# A nanobody against RNA-free ribonuclease P

The nanobody covered a patch of strands and flanking helices on RNA-free ribonuclease P from Thermococcus kodakarensis. One strand ran through this surface, presenting lysine, tryptophan, valine and aspartate in succession. The helices added aliphatic and polar side chains, and the target's N-terminus lay at one edge.

Target sequence: MKFVLDTSIFVNPEVRKNFGDNPTEAMKTFLSYAEKLFGKVEFYMPPGIYREVMHFVDSEELRPAIELYIIKKPPNVHELKIPAFVVYELIEDIRRRIDKGLRVAEKAVRESVLDTDNVDNIIQKLRRNYRRALREGIVDSKEDFELILLAMELDATIVSADVGILTWAQKMGIKWVDSSVFREVLEGLVEKLEGKNL

Starting nanobody: QVQLVESGGGMVQPGGSLRLSCAASGFTFSNVPMSWVRRAPGKGPEWVSYIFDFLDLTLYADSVKGRFTISRDNAKNTLYLQMNSLKPEDTALYYCARGFGGGDALAYWGQGTQVTVSS

Here is the predicted structure of the unmutated complex.
């Protein structure tokens, strides 16, 4: 049984509170479950996600356990195959961003006709909104997409609270668990394992 | 289009049994966690049960453990809740939900089916 972990379990205040009051305590709590599940459940992170988490969990005391129970692995991006619909979805997302940018520009032109004394402020507003429209999307970073690719490669379950990541997992038929309930899932797995010690 | 349609509710005496069904469509059913959530009159939502069959994992609220059994048939895209030894406090509108229910990022609820337990 394999999980690919997002940062949210350790750093997102809404999710992290289920594990601890700060990232270090949340990691410590997670490691207590990972220890009990050792040999039956594996936990993975792409290197980029791992580095982000370790920025917040700066504890030399926990490092040996983190390295033992969390497997740092990049997806094999040169060999992995993706369904063609992923390319279609990325193309449509890019087209939506371009269309939003055009609408932002059209709005600025209309405003400049109505308020000719304020053109410089309108241009500044245009630049901010245009950049926002072109940068908004389903895939905000390569690190987020690396979670998806690694889960595909490993036939693993993604653990995340991000709507974009979970939407992609759902579309691609990748198994997922929302981070907000992951502690209950871990507790259930430990109980099941202990009940099967017969 | 995601759809969850609950059925099998009704009126039953204390100690009786009901089986709820939920027909799912518009998403890949077999790869997602499913749950039952209930809302008693004048109360907020209460999580009842969770199933994630490829983890071989079922979870129950303490109030229903030993009485309720969650199951699913992935070939029919159907979720079930077998309710035995029903009590008046089980009276509620029962919802089929994708995910854990409540604040989940991809949570989706059906319209619900009414279960009434009274003498």
């Amino acid at each position: 049984m394999k999980f690919v972990l997002d940062t949210s379990i350790f750093v997102n205040p809404e999710v992290r509170k289920n594990f601890g009051d700060n990232p270090t305590e949340a990691m410590k709590t997670f490691l207590s479950y990972a220890e009990k599940l050792f040999g039956k459940v594996e936990f993975y992170m792409p290197p980029g996600i791992y580095r982000e988490v370790m920025h917040f969990v700066d504890s030399e005391e926990l490092r040996p356990a983190i390295e033992l129970y969390i497997i740092k692995k990049p997806p094999n991006v040169h060999e992995l195959k993706i369904p063609a619909f992923v390319v279609y979805e990325l193309i449509e997302d890019i087209r939506r961003r371009i269309d939003k940018g055009l609408r932002v520009a059209e709005k600025a032109v209309r405003e400049s006709v109505l308020d000719t004394d304020n053109v410089d402020n309108i241009i500044q507003k245009l630049r901010r909104n245009y950049r926002r429209a072109l940068r908004e999307g389903i895939v905000d970073s390569k690190e987020d997409f690396e979670l998806i690719l690694l889960a595909m490669e490993l036939d693993a379950t993604i653990v995340s609270a991000d709507v974009g990541i979970l939407t992609w997992a759902q579309k691609m038929g990748i198994k997922w668990v929302d981070s907000s309930v992951f502690r209950e899932v871990l507790e259930g797995l430990v109980e099941k394992l202990e009940g099967k010690n017969l | 289009q995601v759809q969850l349609v609950e059925s099998g509710g009704g009126m039953v005496q204390p100690g009786g049994s009901l089986r709820l069904s939920c027909a799912a469509s518009g998403f890949t059913f077999s790869n997602v966690p499913m749950s039952w959530v209930r809302r008693a009159p004048g109360k907020g939502p209460e999580w009842v049960s969770y199933i994630f069959d490829f983890l071989d994992l079922t979870l129950y609220a303490d109030s229903v453990k030993g009485r309720f059994t969650i199951s699913r048939d992935n070939a029919k895209n159907t979720l079930y809740l077998q309710m035995n030894s029903l009590k008046p406090e089980d009276t509620a509108l029962y919802y089929c939900a994708r995910g854990f229910g409540g604040g989940d990022a991809l949570a989706y609820w059906g319209q619900g089916t009414q279960v009434t337990v009274s003498s």

All structures and outcomes here came from computational prediction, and real binding may differ. Numbering is sequential along each chain and follows no antibody scheme. Every swap was in the binder, and target residues are identified as such.

## CDR3 and its neighbours along the central strand

Step 1 was A105E. This CDR3 alanine rested against target V163, and its backbone hydrogen-bonded to target D178. When A105E was introduced into the starting design, predicted binding declined sharply. No reliable pose emerged. A longer, negative side chain probably suited neither the space nor the nearby aspartate.

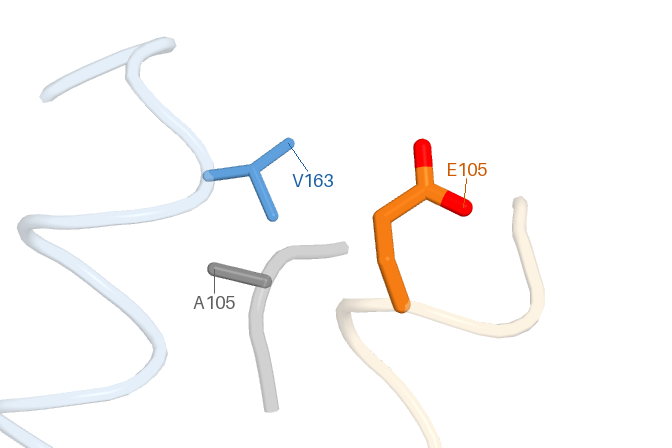
A105E near target V163, with the old binder laid onto the new pose; in close-ups the old side chain is gray, the new one orange and target residues blue. Throughout, dashed lines are the polar contacts of just the one model drawn; the description keeps to bonds found in a majority of the models.

Step 2 combined V32A+F100I+A105N. V32 in CDR1 touched target W176, F100 in CDR3 touched target V181, and A105 lay by target V163 and D178. Following these swaps, the binder was predicted to bind more weakly. Its placement was uncertain, so the contacts could not point to a cause.

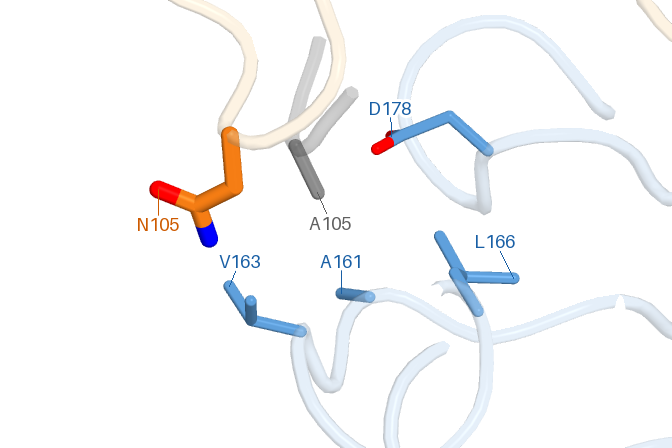
A105N among target A161, V163, L166 and D178.

Step 3 made F54D+L55M in CDR2, where F54 lay against target K175 and L55 against target M1 and F3. Against the current lead, predicted binding was a tie. D54 only grazed target M1, and M55 had no lasting partner. Binder N31 traded its hydrogen bond to target G173 for bonds to target A169 and Q170, which may have offset the lost packing.

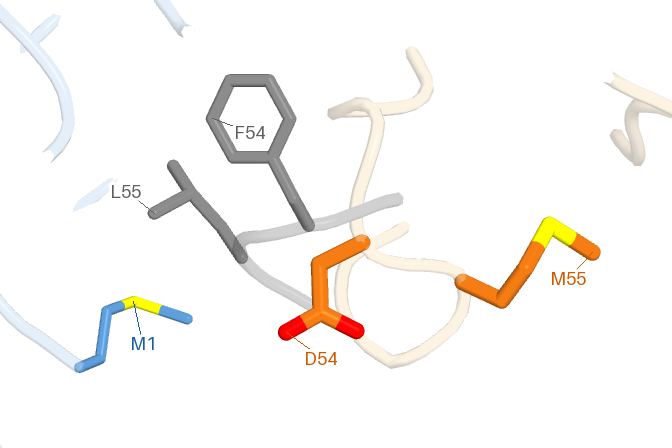
F54D+L55M near target M1, with the old binder overlaid on the new pose.

Step 4 was P33H+A105N+L106F. P33 in CDR1 met target W176, A105 met target V163 and D178, and L106 in CDR3 met target L166 and W176. When these swaps entered the current lead, modelled binding held steady. The pose shifted: H33 hydrogen-bonded to target T157, and N105 bonded to target D178 while covering target L166 and W176. F106 lost regular contact, but binder D53 gained a salt bridge to target K175. Gains and losses apparently balanced.

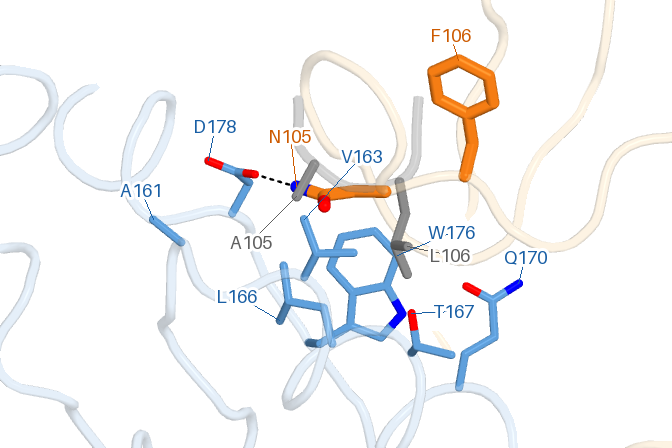
A105N+L106F with target residues including V163, L166, W176 and D178.

Step 5 paired D104N+L106W in CDR3. D104 hydrogen-bonded to target S180 and sat beside the like-charged target D178, while L106 covered target L166 and W176. Following the pair, the binder was expected to bind far more weakly, and it had no dependable pose. The bulky tryptophan or a disturbed hydrogen bond may have outweighed any relief of charge repulsion.

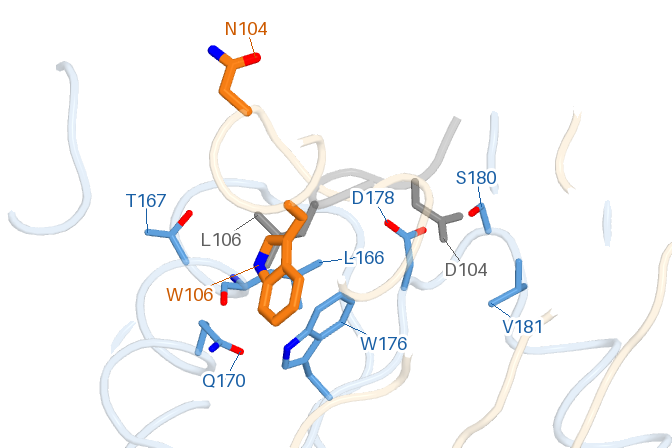
D104N+L106W with target residues including L166, W176, D178 and S180.

Step 6, A107V, changed a CDR3 residue that had no consistent target contact. Compared with the current lead, computed binding came out even. The valine found no partner either, which probably explained the tolerance. Elsewhere, a little packing was gained and the backbone bond from binder A105 to target D178 was lost.

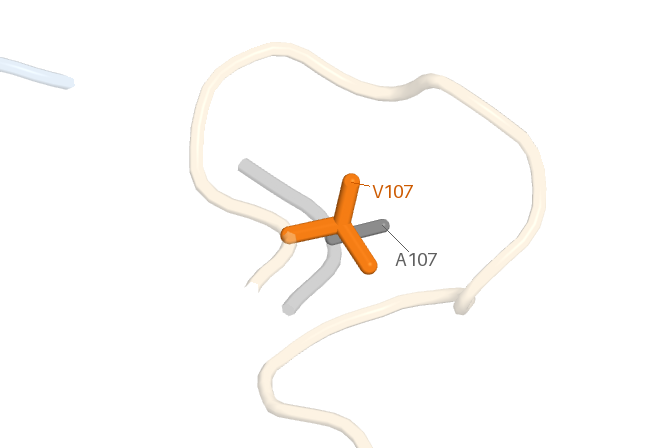
A107V, with no target residue close enough to draw.

## CDR2 and the hydrophobic surfaces beside the strand

Step 7 was L55Q, at the leucine that lay against target M1 and F3. When L55Q went into the current lead, predicted binding fell steeply, and the binder could not be placed with confidence. Since methionine had been tolerated here alongside F54D, the likely problem was a polar amide facing a nonpolar patch.

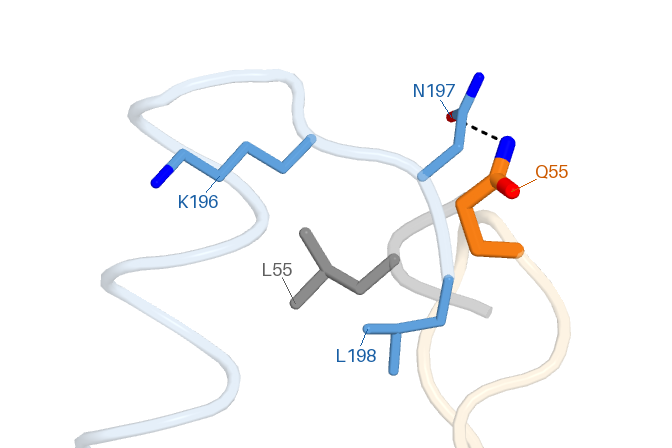
L55Q with target K196, N197 and L198, the old binder superimposed on the new pose.

Step 8 made P33E+F52M. P33 touched target W176, and F52 in CDR2 touched target V177. Following these swaps, the binder was modelled as binding much more weakly, with no trustworthy pose. Putting a charge against the tryptophan was a plausible cost, although neither swap was tested alone.

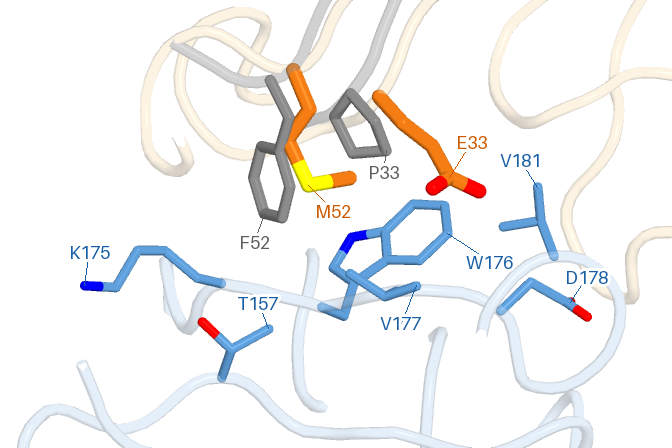
P33E+F52M with target residues including K175, W176, V177 and V181.

Step 9 combined T28E+F52I+L106Y. T28 in CDR1 brushed target Q170, F52 met target V177, and L106 met target L166 and W176. Against the current lead, still the starting design, the variant had a large advantage in predicted binding and was carried forward.

I52 reached both target V177 and V185, Y106 added target T167, and E28 still only brushed target Q170. Binder Y50 also gained a hydrogen bond to target D178. The branched isoleucine may have fitted between the valines better than a flat ring, but the swaps shared the credit.

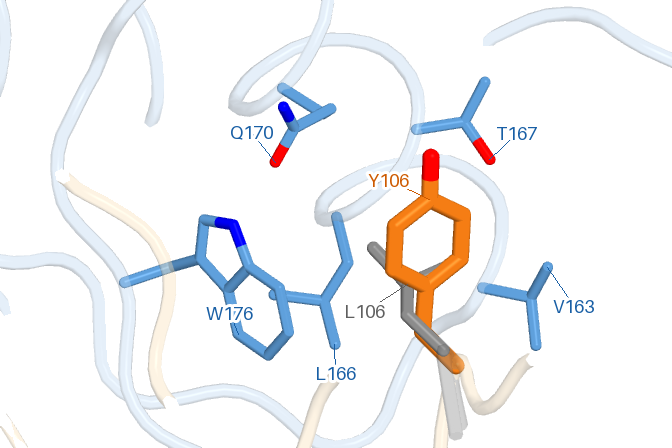
L106Y among target V163, L166, T167, Q170 and W176.

Step 10 was V32A alone, at the CDR1 valine against target W176. When it was introduced into the current lead, computed binding improved slightly, and the swap was kept. A32 still touched the tryptophan, while binder F27 and N31 gained contact with target Q170 and G173, respectively. The smaller side chain perhaps let CDR1 settle closer.

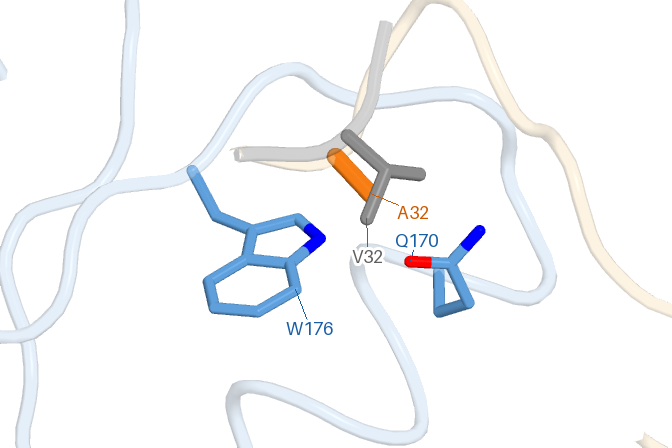
V32A beside target Q170 and W176.

Step 11 made I52F+L55G+A105G. I52 spanned target V177 and V185, L55 covered target M1 and F3, and A105 now only grazed target V163. Following these swaps, the binder was predicted to bind far more weakly. No clear pose was found. The glycines removed nonpolar surface and probably loosened both loops, though the restored phenylalanine may also have contributed.

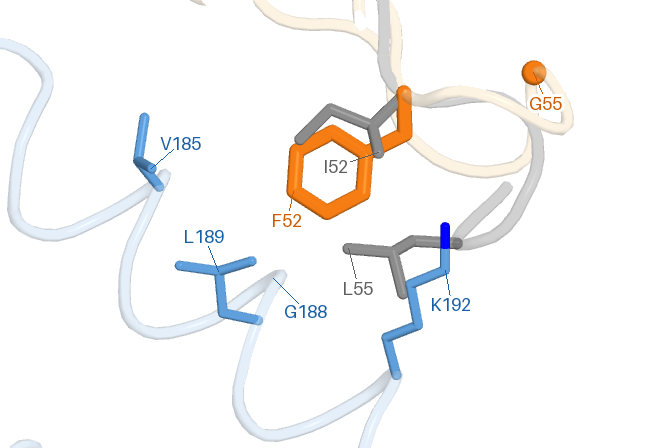
I52F+L55G with target V185, G188, L189 and K192, the old binder laid over the new pose.

Step 12 was F100A+D104L. F100 touched target D178 and V181, with a backbone hydrogen bond to the former, and D104 sat near that same negative charge. Set against the current lead, expected binding was level. A100 kept the phenylalanine's contacts, suggesting that the ring was dispensable in this pairing. L104 rested on target D178 and S180, removing the like-charge pairing without net benefit.

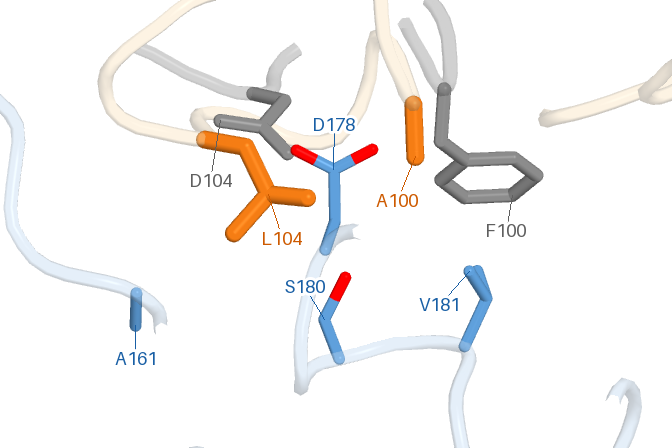
F100A+D104L near target A161, D178, S180 and V181.

## The CDR1 edge and the surface around target W176

Step 13 paired E28T+F54Y. The backbone of E28 hydrogen-bonded to target Q170, and F54 lay against target T157, K175 and V177. When the pair entered the current lead, modelled binding probably declined. T28 kept the backbone bond, while Y54 exchanged contact with target V177 for a hydrogen bond to the backbone of target W176. Binder Y50 lost its bond to target D178 and binder L55 left target M1, so accommodating the hydroxyl may have disturbed CDR2.

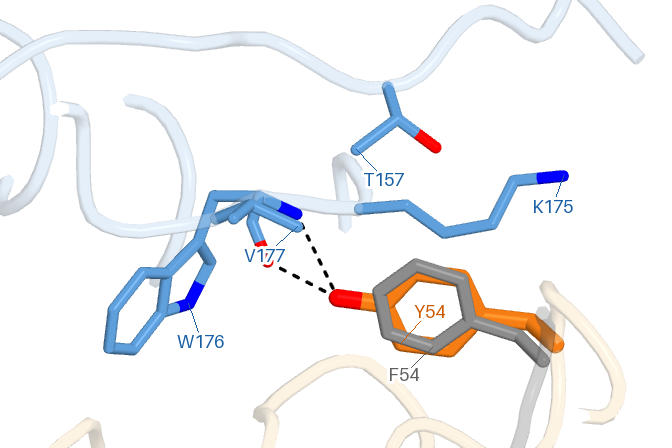
F54Y beside target T157, K175, W176 and V177.

Step 14 made E28N+Y106L. E28 had its backbone bond to target Q170. Y106 touched target V163, L166, T167 and W176, and hydrogen-bonded to the backbone of target L166. Following these swaps, the binder was predicted to bind more strongly, and it became the current lead.

N28 kept the backbone bond, and L106 nestled among target L166, T167, Q170 and W176. Binder P33 gained target V177, and binder A105 regained target V163. Leucine may have let the loops seat better, or losing the charge at position 28 may have helped. The result also suggested that tyrosine had not driven the gain in step 9.

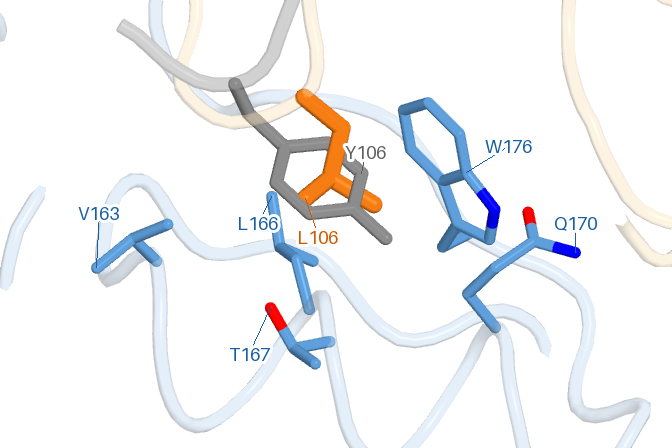
Y106L among target V163, L166, T167, Q170 and W176.

Step 15 applied P33H+A105N+L106F to this newer background. P33 touched target W176 and V177, A105 met target V163 and D178, and L106 occupied the site just described. Against the current lead, predicted binding favored the lead by a wide margin. In a different pose, H33 again bonded to target T157, but the backbone of N105 bonded to target Q170, which F106 only skimmed. Unlike in step 4, N105 did not take over the leucine's packing, which may explain why the same swaps now cost so much.

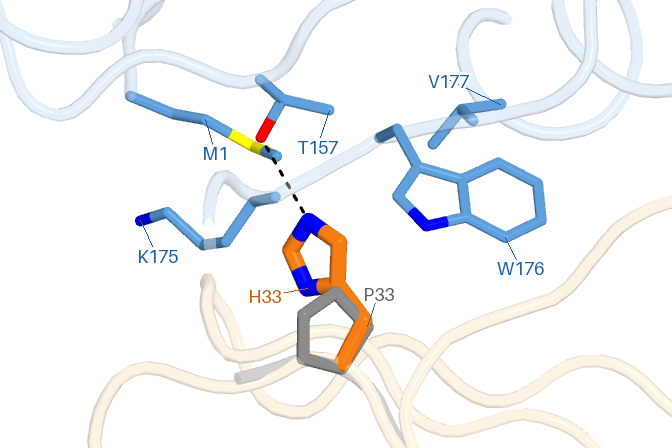
P33H with target M1, T157, K175, W176 and V177, the old binder overlaid on the new pose.

Step 16 isolated A105N, at the alanine that touched target V163 and bonded through its backbone to target D178. When it was introduced into the current lead, computed binding declined. N105 hydrogen-bonded to target D178 but left target V163, and binder N31 lost a bond to the backbone of target A169. The polar contact apparently did not repay the loss of alanine's close fit.

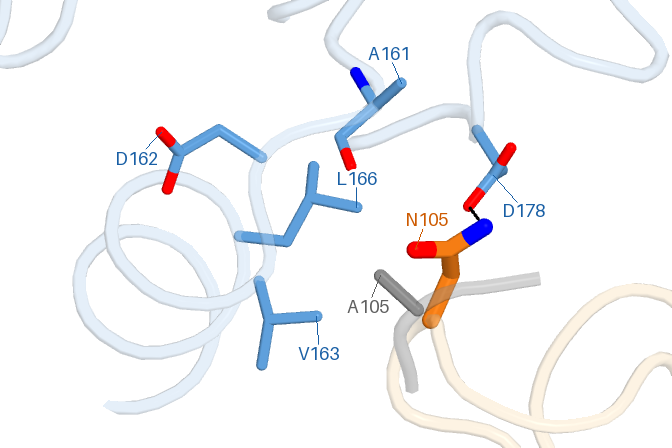
A105N near target A161, D162, V163, L166 and D178.

## The target's valines and the rim of the site

Step 17 was I52F+F100I, where I52 touched target V185 and F100 touched target V181. Following the pair, the binder was expected to bind more weakly. F52 reached target V177, V181 and V185, and I100 met target D178 and V181. However, binder F27, P33 and F54 lost contact with target Q170, V177 and T157, respectively. Broader local packing seemed to come at the expense of the fit elsewhere.

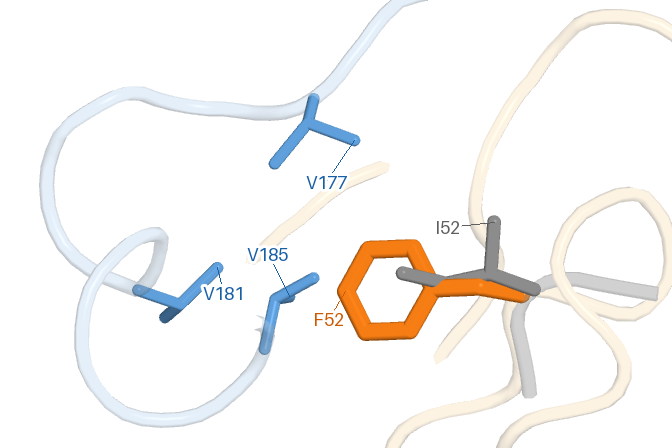
I52F against target V177, V181 and V185.

Step 18 combined N28T+P33H+L55G. N28 bonded through its backbone to target Q170, P33 lay on target W176 and V177, and L55 covered target M1 and F3. Compared with this variant, the current lead had a large advantage in modelled binding. The variant had no credible pose, plausibly because CDR1 and CDR2 both lost nonpolar contacts at once.

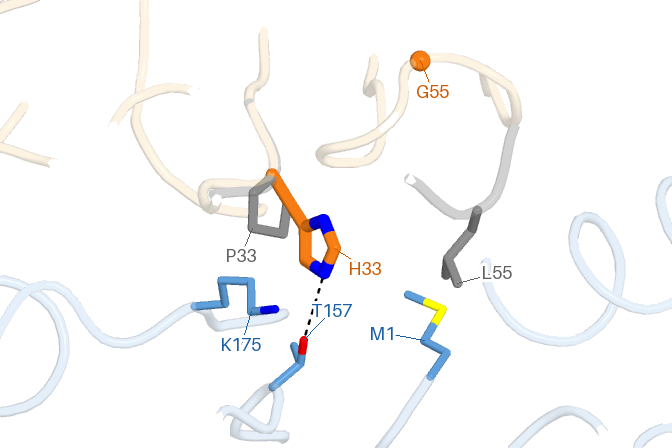
P33H+L55G with target M1, T157 and K175, the old binder superimposed on the new pose.

Step 19 made N28F+L59N. N28 had its backbone bond to target Q170, and L59 in CDR2 leaned on target E184. When these swaps went into the current lead, predicted binding held steady, and the lead was retained. F28 kept the bond and added contact with target K171, M172 and G173, while N59 hydrogen-bonded to target E184. Binder N31 rearranged its hydrogen bonds and binder P33 left target V177, perhaps cancelling those gains.

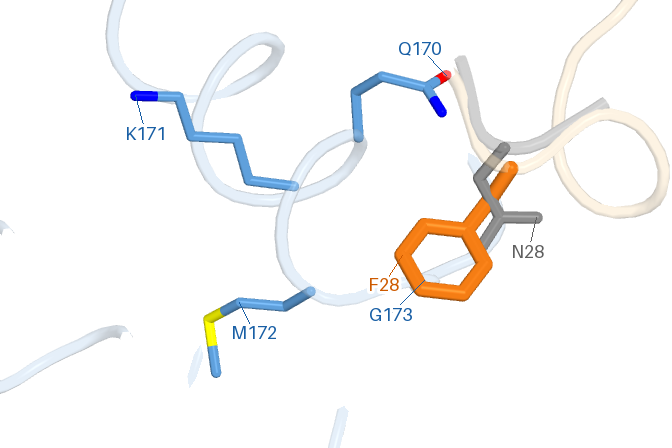
N28F beside target Q170, K171, M172 and G173.

## The whole interface

The best design came from step 14 and differed from the start by T28N+V32A+F52I, position 106 having returned to leucine. Its modelled interface was confident, and its predicted binding was far better than that of the starting nanobody.

Final sequence: QVQLVESGGGMVQPGGSLRLSCAASGFNFSNAPMSWVRRAPGKGPEWVSYIIDFLDLTLYADSVKGRFTISRDNAKNTLYLQMNSLKPEDTALYYCARGFGGGDALAYWGQGTQVTVSS

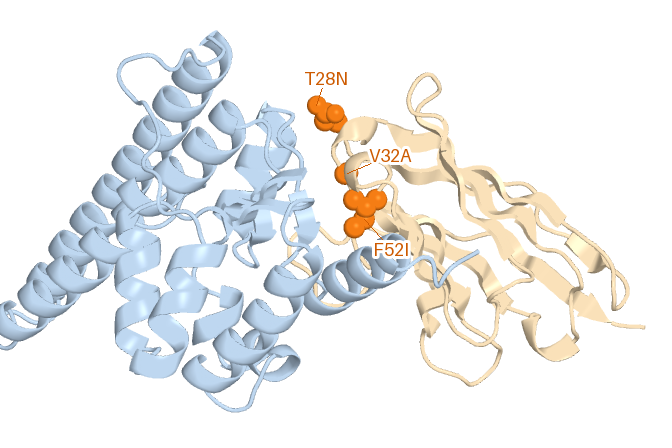
The final complex, with the target pale blue, the binder pale orange and side chains that differ from the start as orange spheres.

The predictions favored compact nonpolar side chains around target W176: alanine at binder position 32, proline at 33 and leucine at 106, with alanine at 105 beside target V163. In CDR2 they favored isoleucine at 52 against target V185 and leucine at 55 against target M1 and F3. Single swaps supported the choices at 32, 55 and 105, whereas those at 33, 52 and 106 rested on combinations.

Polar contacts framed this packing. Binder N31 bonded to the backbone of target A169 and I174, and binder D56 formed a salt bridge with target K192, though neither was varied. Position 28 held target Q170 through its backbone and accepted quite different side chains. Positions 54, 59, 100, 104 and 107 each tolerated a change in at least one setting.

The predictions argued against glutamine at 55 and against glutamate or a lone asparagine at 105. They also disfavored the combinations that placed glycine at 55, glutamate at 33 or tryptophan at 106. An added hydrogen bond or a larger ring was generally no advantage when the surrounding loops gave up their own contacts.